The target is Lipid/polyisoprenoid-binding YceI-like domain-containing protein; the sequence shown may be one domain of it.

Target sequence: MRGESPRKGIILMSTPSTPTQTAVTTWNLDPVHSIAEFKVKHMMISNVKGQFTGISGVLELDEKQIVNSRVEATIDASTVQTRDAGRDTHLKSADFFDVEKYPALTFRSTRIKQAEEGELRVTGDLTIRGVTREVVFRVEGPTPPSKDPWGGTRIGLSASTKINRKDFGLNWNSALEAGGILVGDEVGITLDVEFIKA

Starting nanobody, numbered sequentially along its chain: DVQLVESGGGLVQPGGSLRLSCAASESNFSAFAMAWYRQGPGEQRELVAVILVSGRTTYADSVKGRFTISRDNAKNMVYLLMSNLRPEDTAVYYCNRLPRAPWGQGTQVTVSS

Co-folded model of the target and the binder:
Amino acid sequence: MRGESPRKGIILMSTPSTPTQTAVTTWNLDPVHSIAEFKVKHMMISNVKGQFTGISGVLELDEKQIVNSRVEATIDASTVQTRDAGRDTHLKSADFFDVEKYPALTFRSTRIKQAEEGELRVTGDLTIRGVTREVVFRVEGPTPPSKDPWGGTRIGLSASTKINRKDFGLNWNSALEAGGILVGDEVGITLDVEFIKA
Amino acid sequence: DVQLVESGGGLVQPGGSLRLSCAASESNFSAFAMAWYRQGPGEQRELVAVILVSGRTTYADSVKGRFTISRDNAKNMVYLLMSNLRPEDTAVYYCNRLPRAPWGQGTQVTVSS
């Protein structure tokens, strides 16, 4: 491949030292084995935790240059669970996520950098309740590919970040919240996800 | 490089029906939620309907009970069935996926007597 230096007549093509298309593979997020969790401090005493189970996404993995990879993810906001039905209903309402108007949380990567060995920093656009902000995830992985019992190939990733919920217009905080919970502004987000090779 | 091509718009009388179609050139179409938006004269584009990967659908209040979003993953198609149309439904209608791809040209719907 590299021995075919561009000649006159093929100059309109870029000067490729670029690997072939086989370096980029497509992977689909497995919602059954993936979870997005969040936590926020309650009265400086403990963390209130919740999760979203309706997560989907696509990873375009550049297996030779991982920083050229791209990831997009979507969460069904109505799948929020905090183990308190009253709180879950309130979180879905117009007071908070307003899932009827904003049914999805989305993320699209814009920049990936190698940090320390085994760690990436994935910058991208996070949209919650119709508001988009740039965030940076710390990502561990991907794991080496593994065969699963169903004939597929899987990789795993762990990701984390912190956001300020008020940056997304999530300003509601009331003593009338179910369980009497007053919560802080900083939200810790963790994802543990599996991808299946498409 | 996702391409979205909307079709099926036209002129219709109040109370009429129309079905919009959206063809997506997406190799992993079934992995994305799909949505319809509209933009009226002098207005910002607004979300009209969403169909999530699970099949769950949501609608803007202004169209609930009148519009139905659906998809055909085998054909990479999204549809918007619009019933009982009103003059305020007049707009250019666009489909997109979530997260959004570049917009298509849209399809004009005009509700007028």

All structures and binding outcomes here are computed, not measured, and any of them could be mistaken.

The first variant carries the mutation A31R in CDR1 of the nanobody. In the starting design, A31 makes only light contact with the target's N28, S56 and V58. The variant scores below the running best, which stays as it is. No reliable pose comes out of the model, so the contacts of R31 cannot be read. A plausible reason is that a long, charged side chain replaces a very small one beside target residues that offer no negative charge to pair with it.

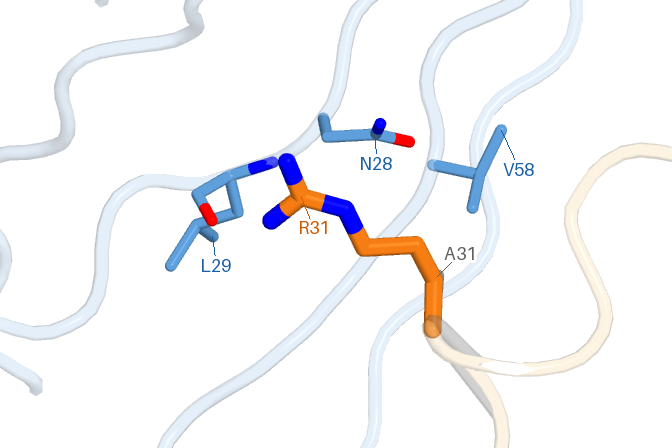
A31R, laid onto the earlier design's pose, with target residues N28, L29 and V58. Each close-up shows one of several predicted models, with close polar atoms joined by dashes; only those that persist from model to model count as bonds in the text.

The mutation L98D changes CDR3. L98 forms a hydrogen bond to the target's T74 through its own backbone, with its greasy side chain at the interface. The variant scores far below the running best and is not carried forward. The model gives no trustworthy placement for D98. Since any residue has a backbone to offer, the side chain is the likelier problem: a charged group probably costs too much where a greasy one sat.

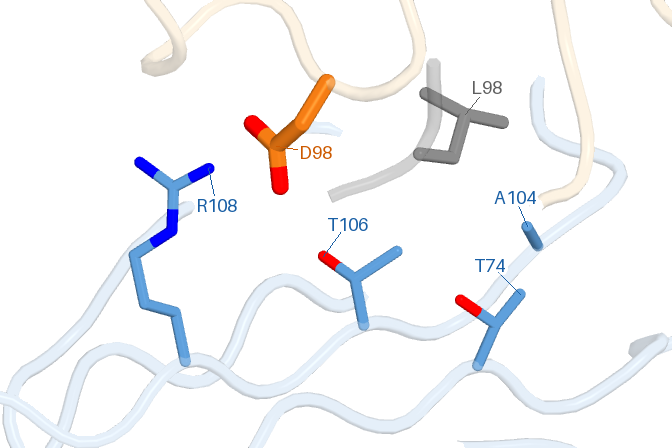
L98D, laid onto the earlier design's pose, with target residues T74, A104, T106 and R108.

In CDR2, R56Y replaces an arginine that forms a salt bridge with the target's D76 and a hydrogen bond to its S78. This variant is predicted to bind much more weakly than the running best, which is kept. Its pose is too uncertain to show what Y56 touches. The likely reason is charge: tyrosine is neutral and cannot form the salt bridge with D76.

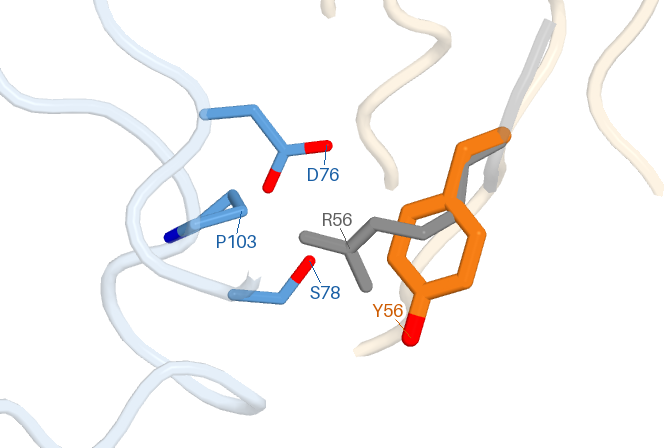
R56Y, laid onto the earlier design's pose, with target residues D76, S78 and P103.

N28I returns to CDR1. The binder's N28 sits lightly against the target's T26, N28 and V58. The variant falls far below the running best and is set aside. The predicted complex is not dependable enough to assign contacts to I28. Isoleucine cannot hydrogen-bond through its side chain, which may suit it poorly to a spot beside the polar T26 and N28 of the target, although such light contacts hardly account for so large a drop.

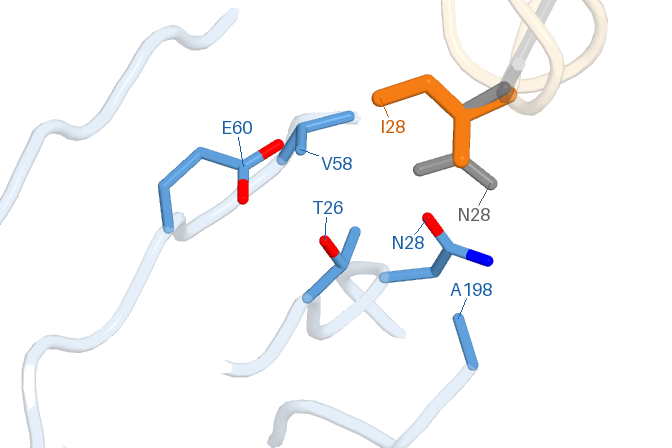
N28I, with target residues T26, N28, V58, E60 and A198.

V53I is a small change in CDR2, adding a single carbon to a side chain that rests against the target's S56. The variant nevertheless scores far below the running best, and V53 stays. The model reaches no firm pose for it. Slight crowding from the extra bulk is possible, but the contacts do not really explain the size of the loss.

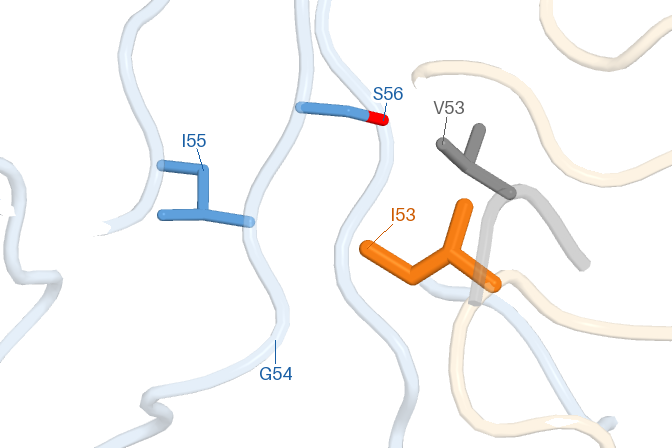
V53I, with target residues G54, I55 and S56.

V50Y, also in CDR2, puts a large aromatic residue where a compact valine lies against the target's P103. The variant is predicted to bind more weakly than the running best and goes no further. Where Y50 would sit remains unclear, because the pose is unreliable. Size is the simplest explanation: the space that holds valine may not admit a tyrosine ring.

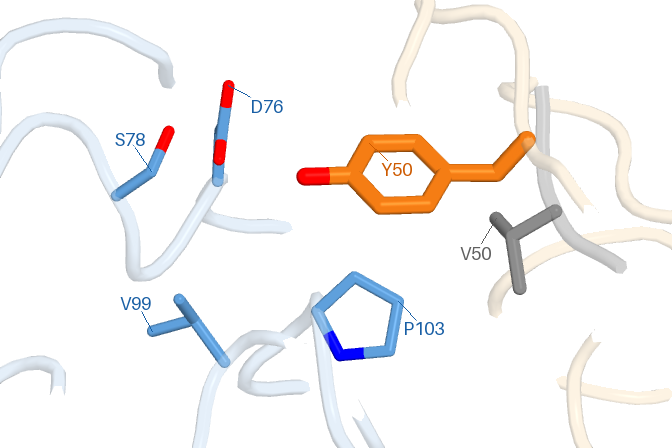
V50Y, with target residues D76, S78, V99 and P103.

R100G removes a whole side chain from CDR3. R100 hydrogen-bonds to the target's R108, but through its backbone. The variant scores above the running best and becomes the new one. G100 keeps the backbone hydrogen bond to R108, and the binder's D61 no longer lies close to the like-charged E100 of the target. The arginine side chain is evidently not needed for the bond to R108, and a residue without one may fit better there.

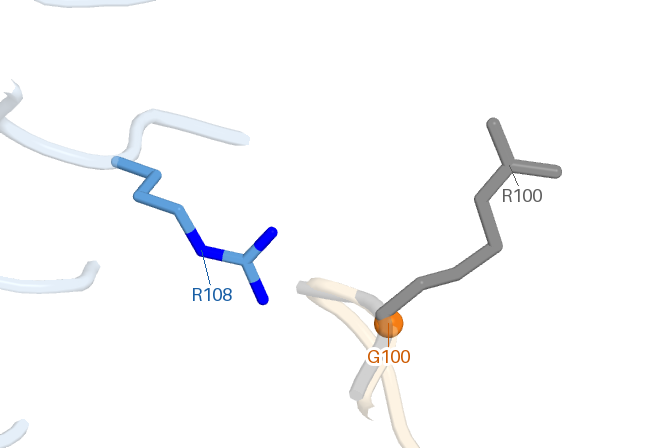
R100G, with target residue R108.

T58N, in CDR2, is made on the design that now carries G100. T58 packs against the target's P103. The variant is predicted to bind more tightly than the running best and replaces it. N58 still rests on P103, and its side chain gains a hydrogen bond to the backbone of E100. Elsewhere, the binder's N28 hydrogen-bonds to the target's N28, L47 packs against P103, and D61 is again near E100, an unfavorable pairing of like charges. The longer, polar side chain of asparagine may help by reaching E100, but the other shifts could contribute as well.

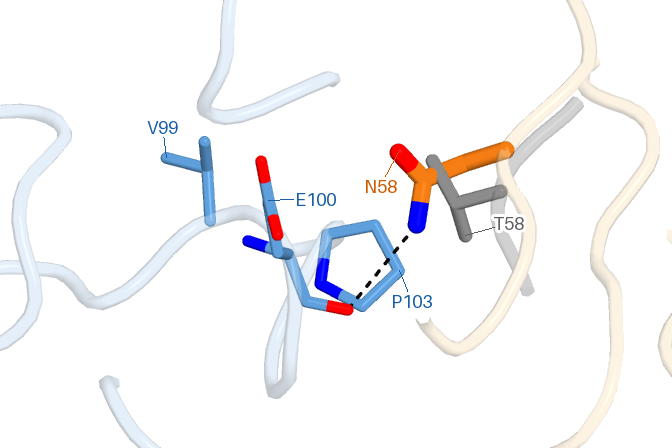
T58N, with target residues V99, E100 and P103.

L52Y swaps one large side chain for another in CDR2, where L52 packs against the target's D76. The variant scores level with the running best and is not adopted. Y52 packs on both T74 and D76, and its side chain hydrogen-bonds to the backbone of P103. At the same time, N58 loses its hydrogen bond to the backbone of E100. A gain at one position and a loss at another may roughly cancel.

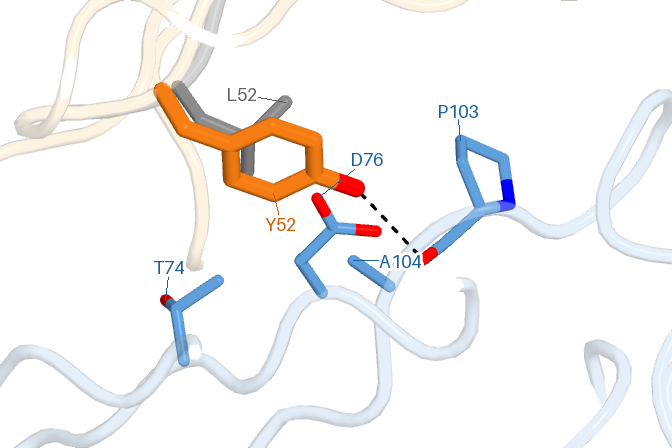
L52Y, with target residues T74, D76, P103 and A104.

At the same position, L52N replaces the greasy leucine packed on D76 with a shorter, polar residue. The variant scores far below the running best, so L52 remains. No credible pose emerges from which to read the contacts of N52. Asparagine probably gives up too much of the greasy surface that leucine provides.

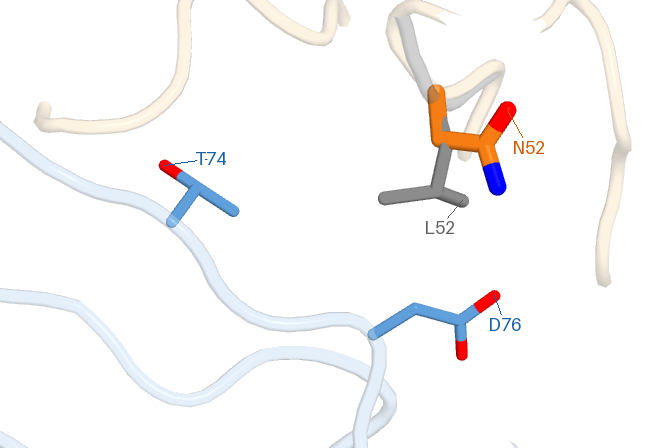
L52N, laid onto the earlier design's pose, with target residues T74 and D76.

Y59L sits at the end of CDR2, where Y59 only grazes the target's E100. The variant comes out even with the running best, and Y59 is retained. L59 has no lasting contact with the target. With so little contact to begin with, the side chain here probably matters little to the interface.

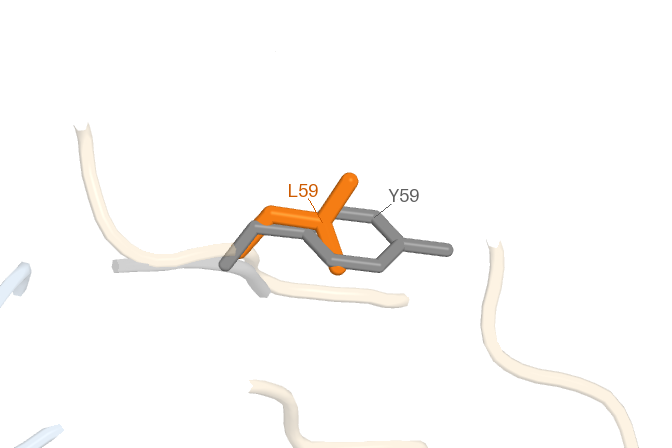
Y59L, with no target residue close enough to be drawn.

G100S adds a small hydroxyl-bearing side chain at the CDR3 position where G100 hydrogen-bonds to the target's R108 through its backbone. The variant is predicted to bind far more weakly than the running best, and G100 is kept. S100 still hydrogen-bonds to R108, but no longer through its backbone, and the neighboring L98 loses its backbone hydrogen bond to T74. Even a small side chain may disturb how this loop lies along the target.

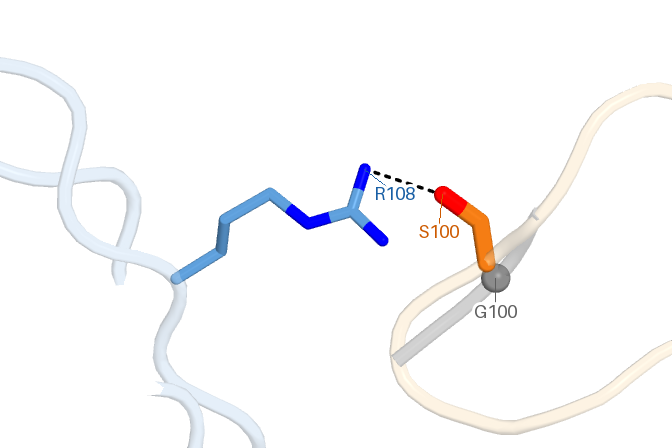
G100S, with target residue R108.

L52F places an aromatic ring at the CDR2 position where L52 packs against the target's D76. The variant scores far above the running best and takes its place. F52 packs on T74, D76, P103 and A104, a wider footprint than leucine's, while V50 loses its contact with P103. The broad, greasy ring is the likely source of the gain, since it covers more of the target's surface.

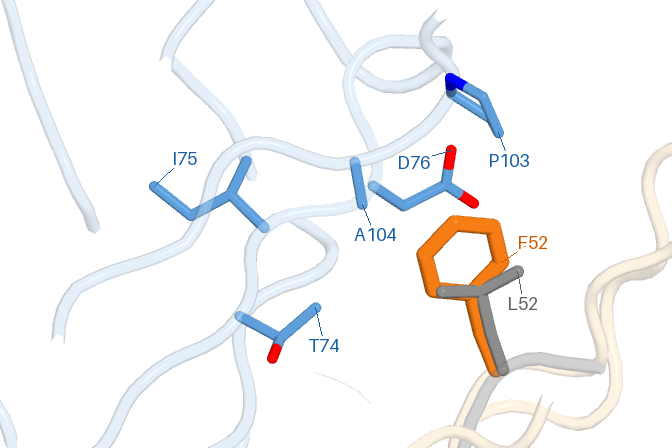
L52F, with target residues T74, I75, D76, P103 and A104.

R56Y is made again, now on the design with F52, N58 and G100. R56 packs on the target's D76, forms a salt bridge with it and hydrogen-bonds to S78. The variant scores below the running best, so R56 stays. Y56 scarcely meets D76, and N58 loses its hydrogen bond to the backbone of E100, though V50 regains its packing on P103. As before, the missing positive charge opposite D76 is the likeliest cause.

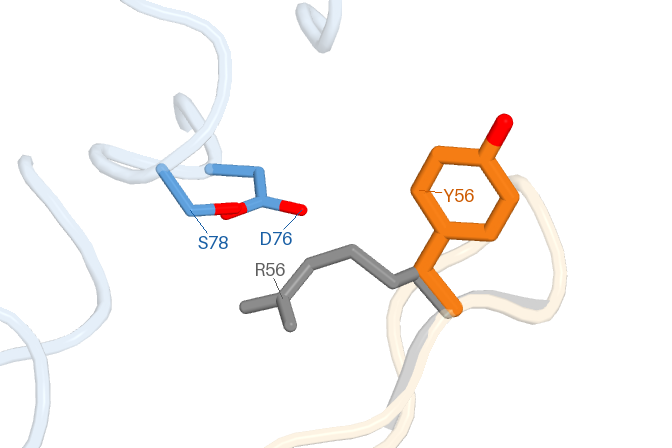
R56Y in the later design, with target residues D76 and S78.

F52V trims the CDR2 ring that packs on the target's T74, D76, P103 and A104. The variant falls far below the running best, and F52 is retained. The model offers no secure pose for V52. Valine is greasy too, so size is the probable difference: it is too small to cover the same stretch of the target.

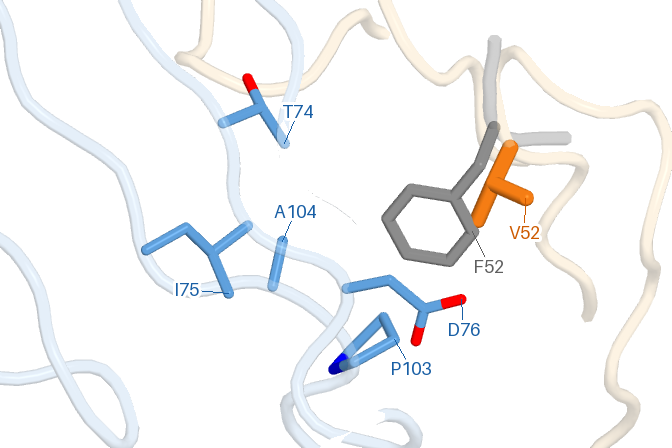
F52V, with target residues T74, I75, D76, P103 and A104.

N58G removes the CDR2 side chain that hydrogen-bonds to the backbone of the target's E100 and packs on P103. The variant scores about the same as the running best, which is left unchanged. G58 holds no steady contact with the target, while V50 again packs on P103. That regained packing may offset what is lost at position 58.

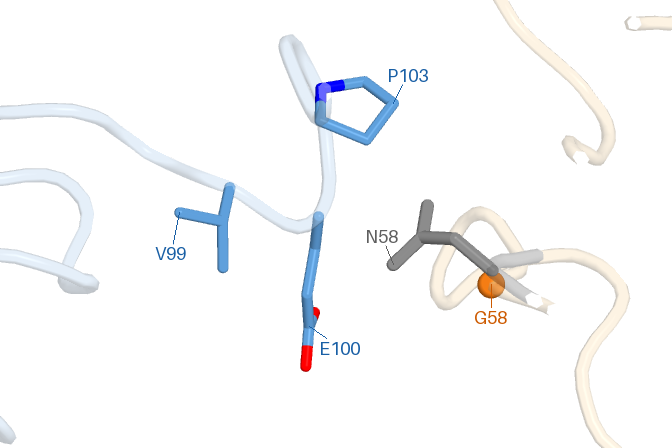
N58G, with target residues V99, E100 and P103.

The overall best is the design carrying R100G, T58N and L52F, which scores far above the starting nanobody.

Final nanobody: DVQLVESGGGLVQPGGSLRLSCAASESNFSAFAMAWYRQGPGEQRELVAVIFVSGRTNYADSVKGRFTISRDNAKNMVYLLMSNLRPEDTAVYYCNRLPGAPWGQGTQVTVSS

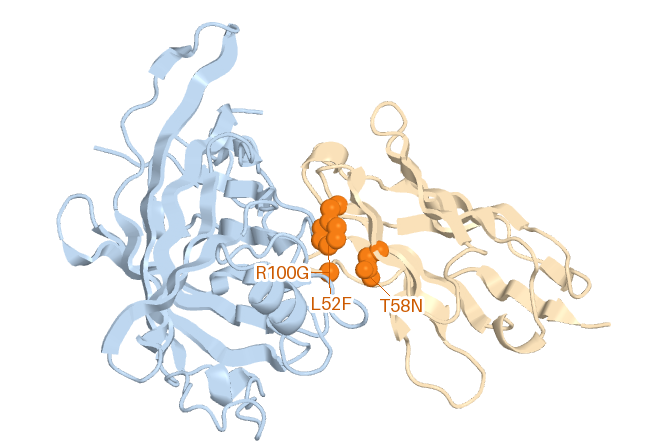
The whole final complex, with the target in pale blue, the binder in pale orange, and the side chains that differ from the start as orange spheres.

The predictions favor a binder that sets a broad greasy ring against the target's T74, D76, P103 and A104. At position 52, phenylalanine does this best; leucine and tyrosine score level with each other, while asparagine and valine do badly in the designs where they are tried. Beside it, position 56 wants a positive charge facing D76, as tyrosine loses ground there in both designs.

In CDR3, position 100 favors glycine over both arginine and serine, and position 98 favors a greasy residue over an acidic one. The small or compact residues A31, V50 and V53 are best left alone, though each is tested with only one, larger replacement. N28 is better polar than greasy. Position 58 is less settled: asparagine improves on threonine, yet glycine later matches it, so the hydrogen bond to E100 looks helpful at most. Y59 appears free to change, at least to leucine.

The salt bridges from R97 to the target's E72 and from K64 to its E100 are present in the final model but never tested by mutation, so keeping them is a reasonable precaution rather than a demonstrated need. What to avoid is clearer: added bulk in the tight spots of CDR1 and CDR2, acid at position 98, and any loss of the charge facing D76.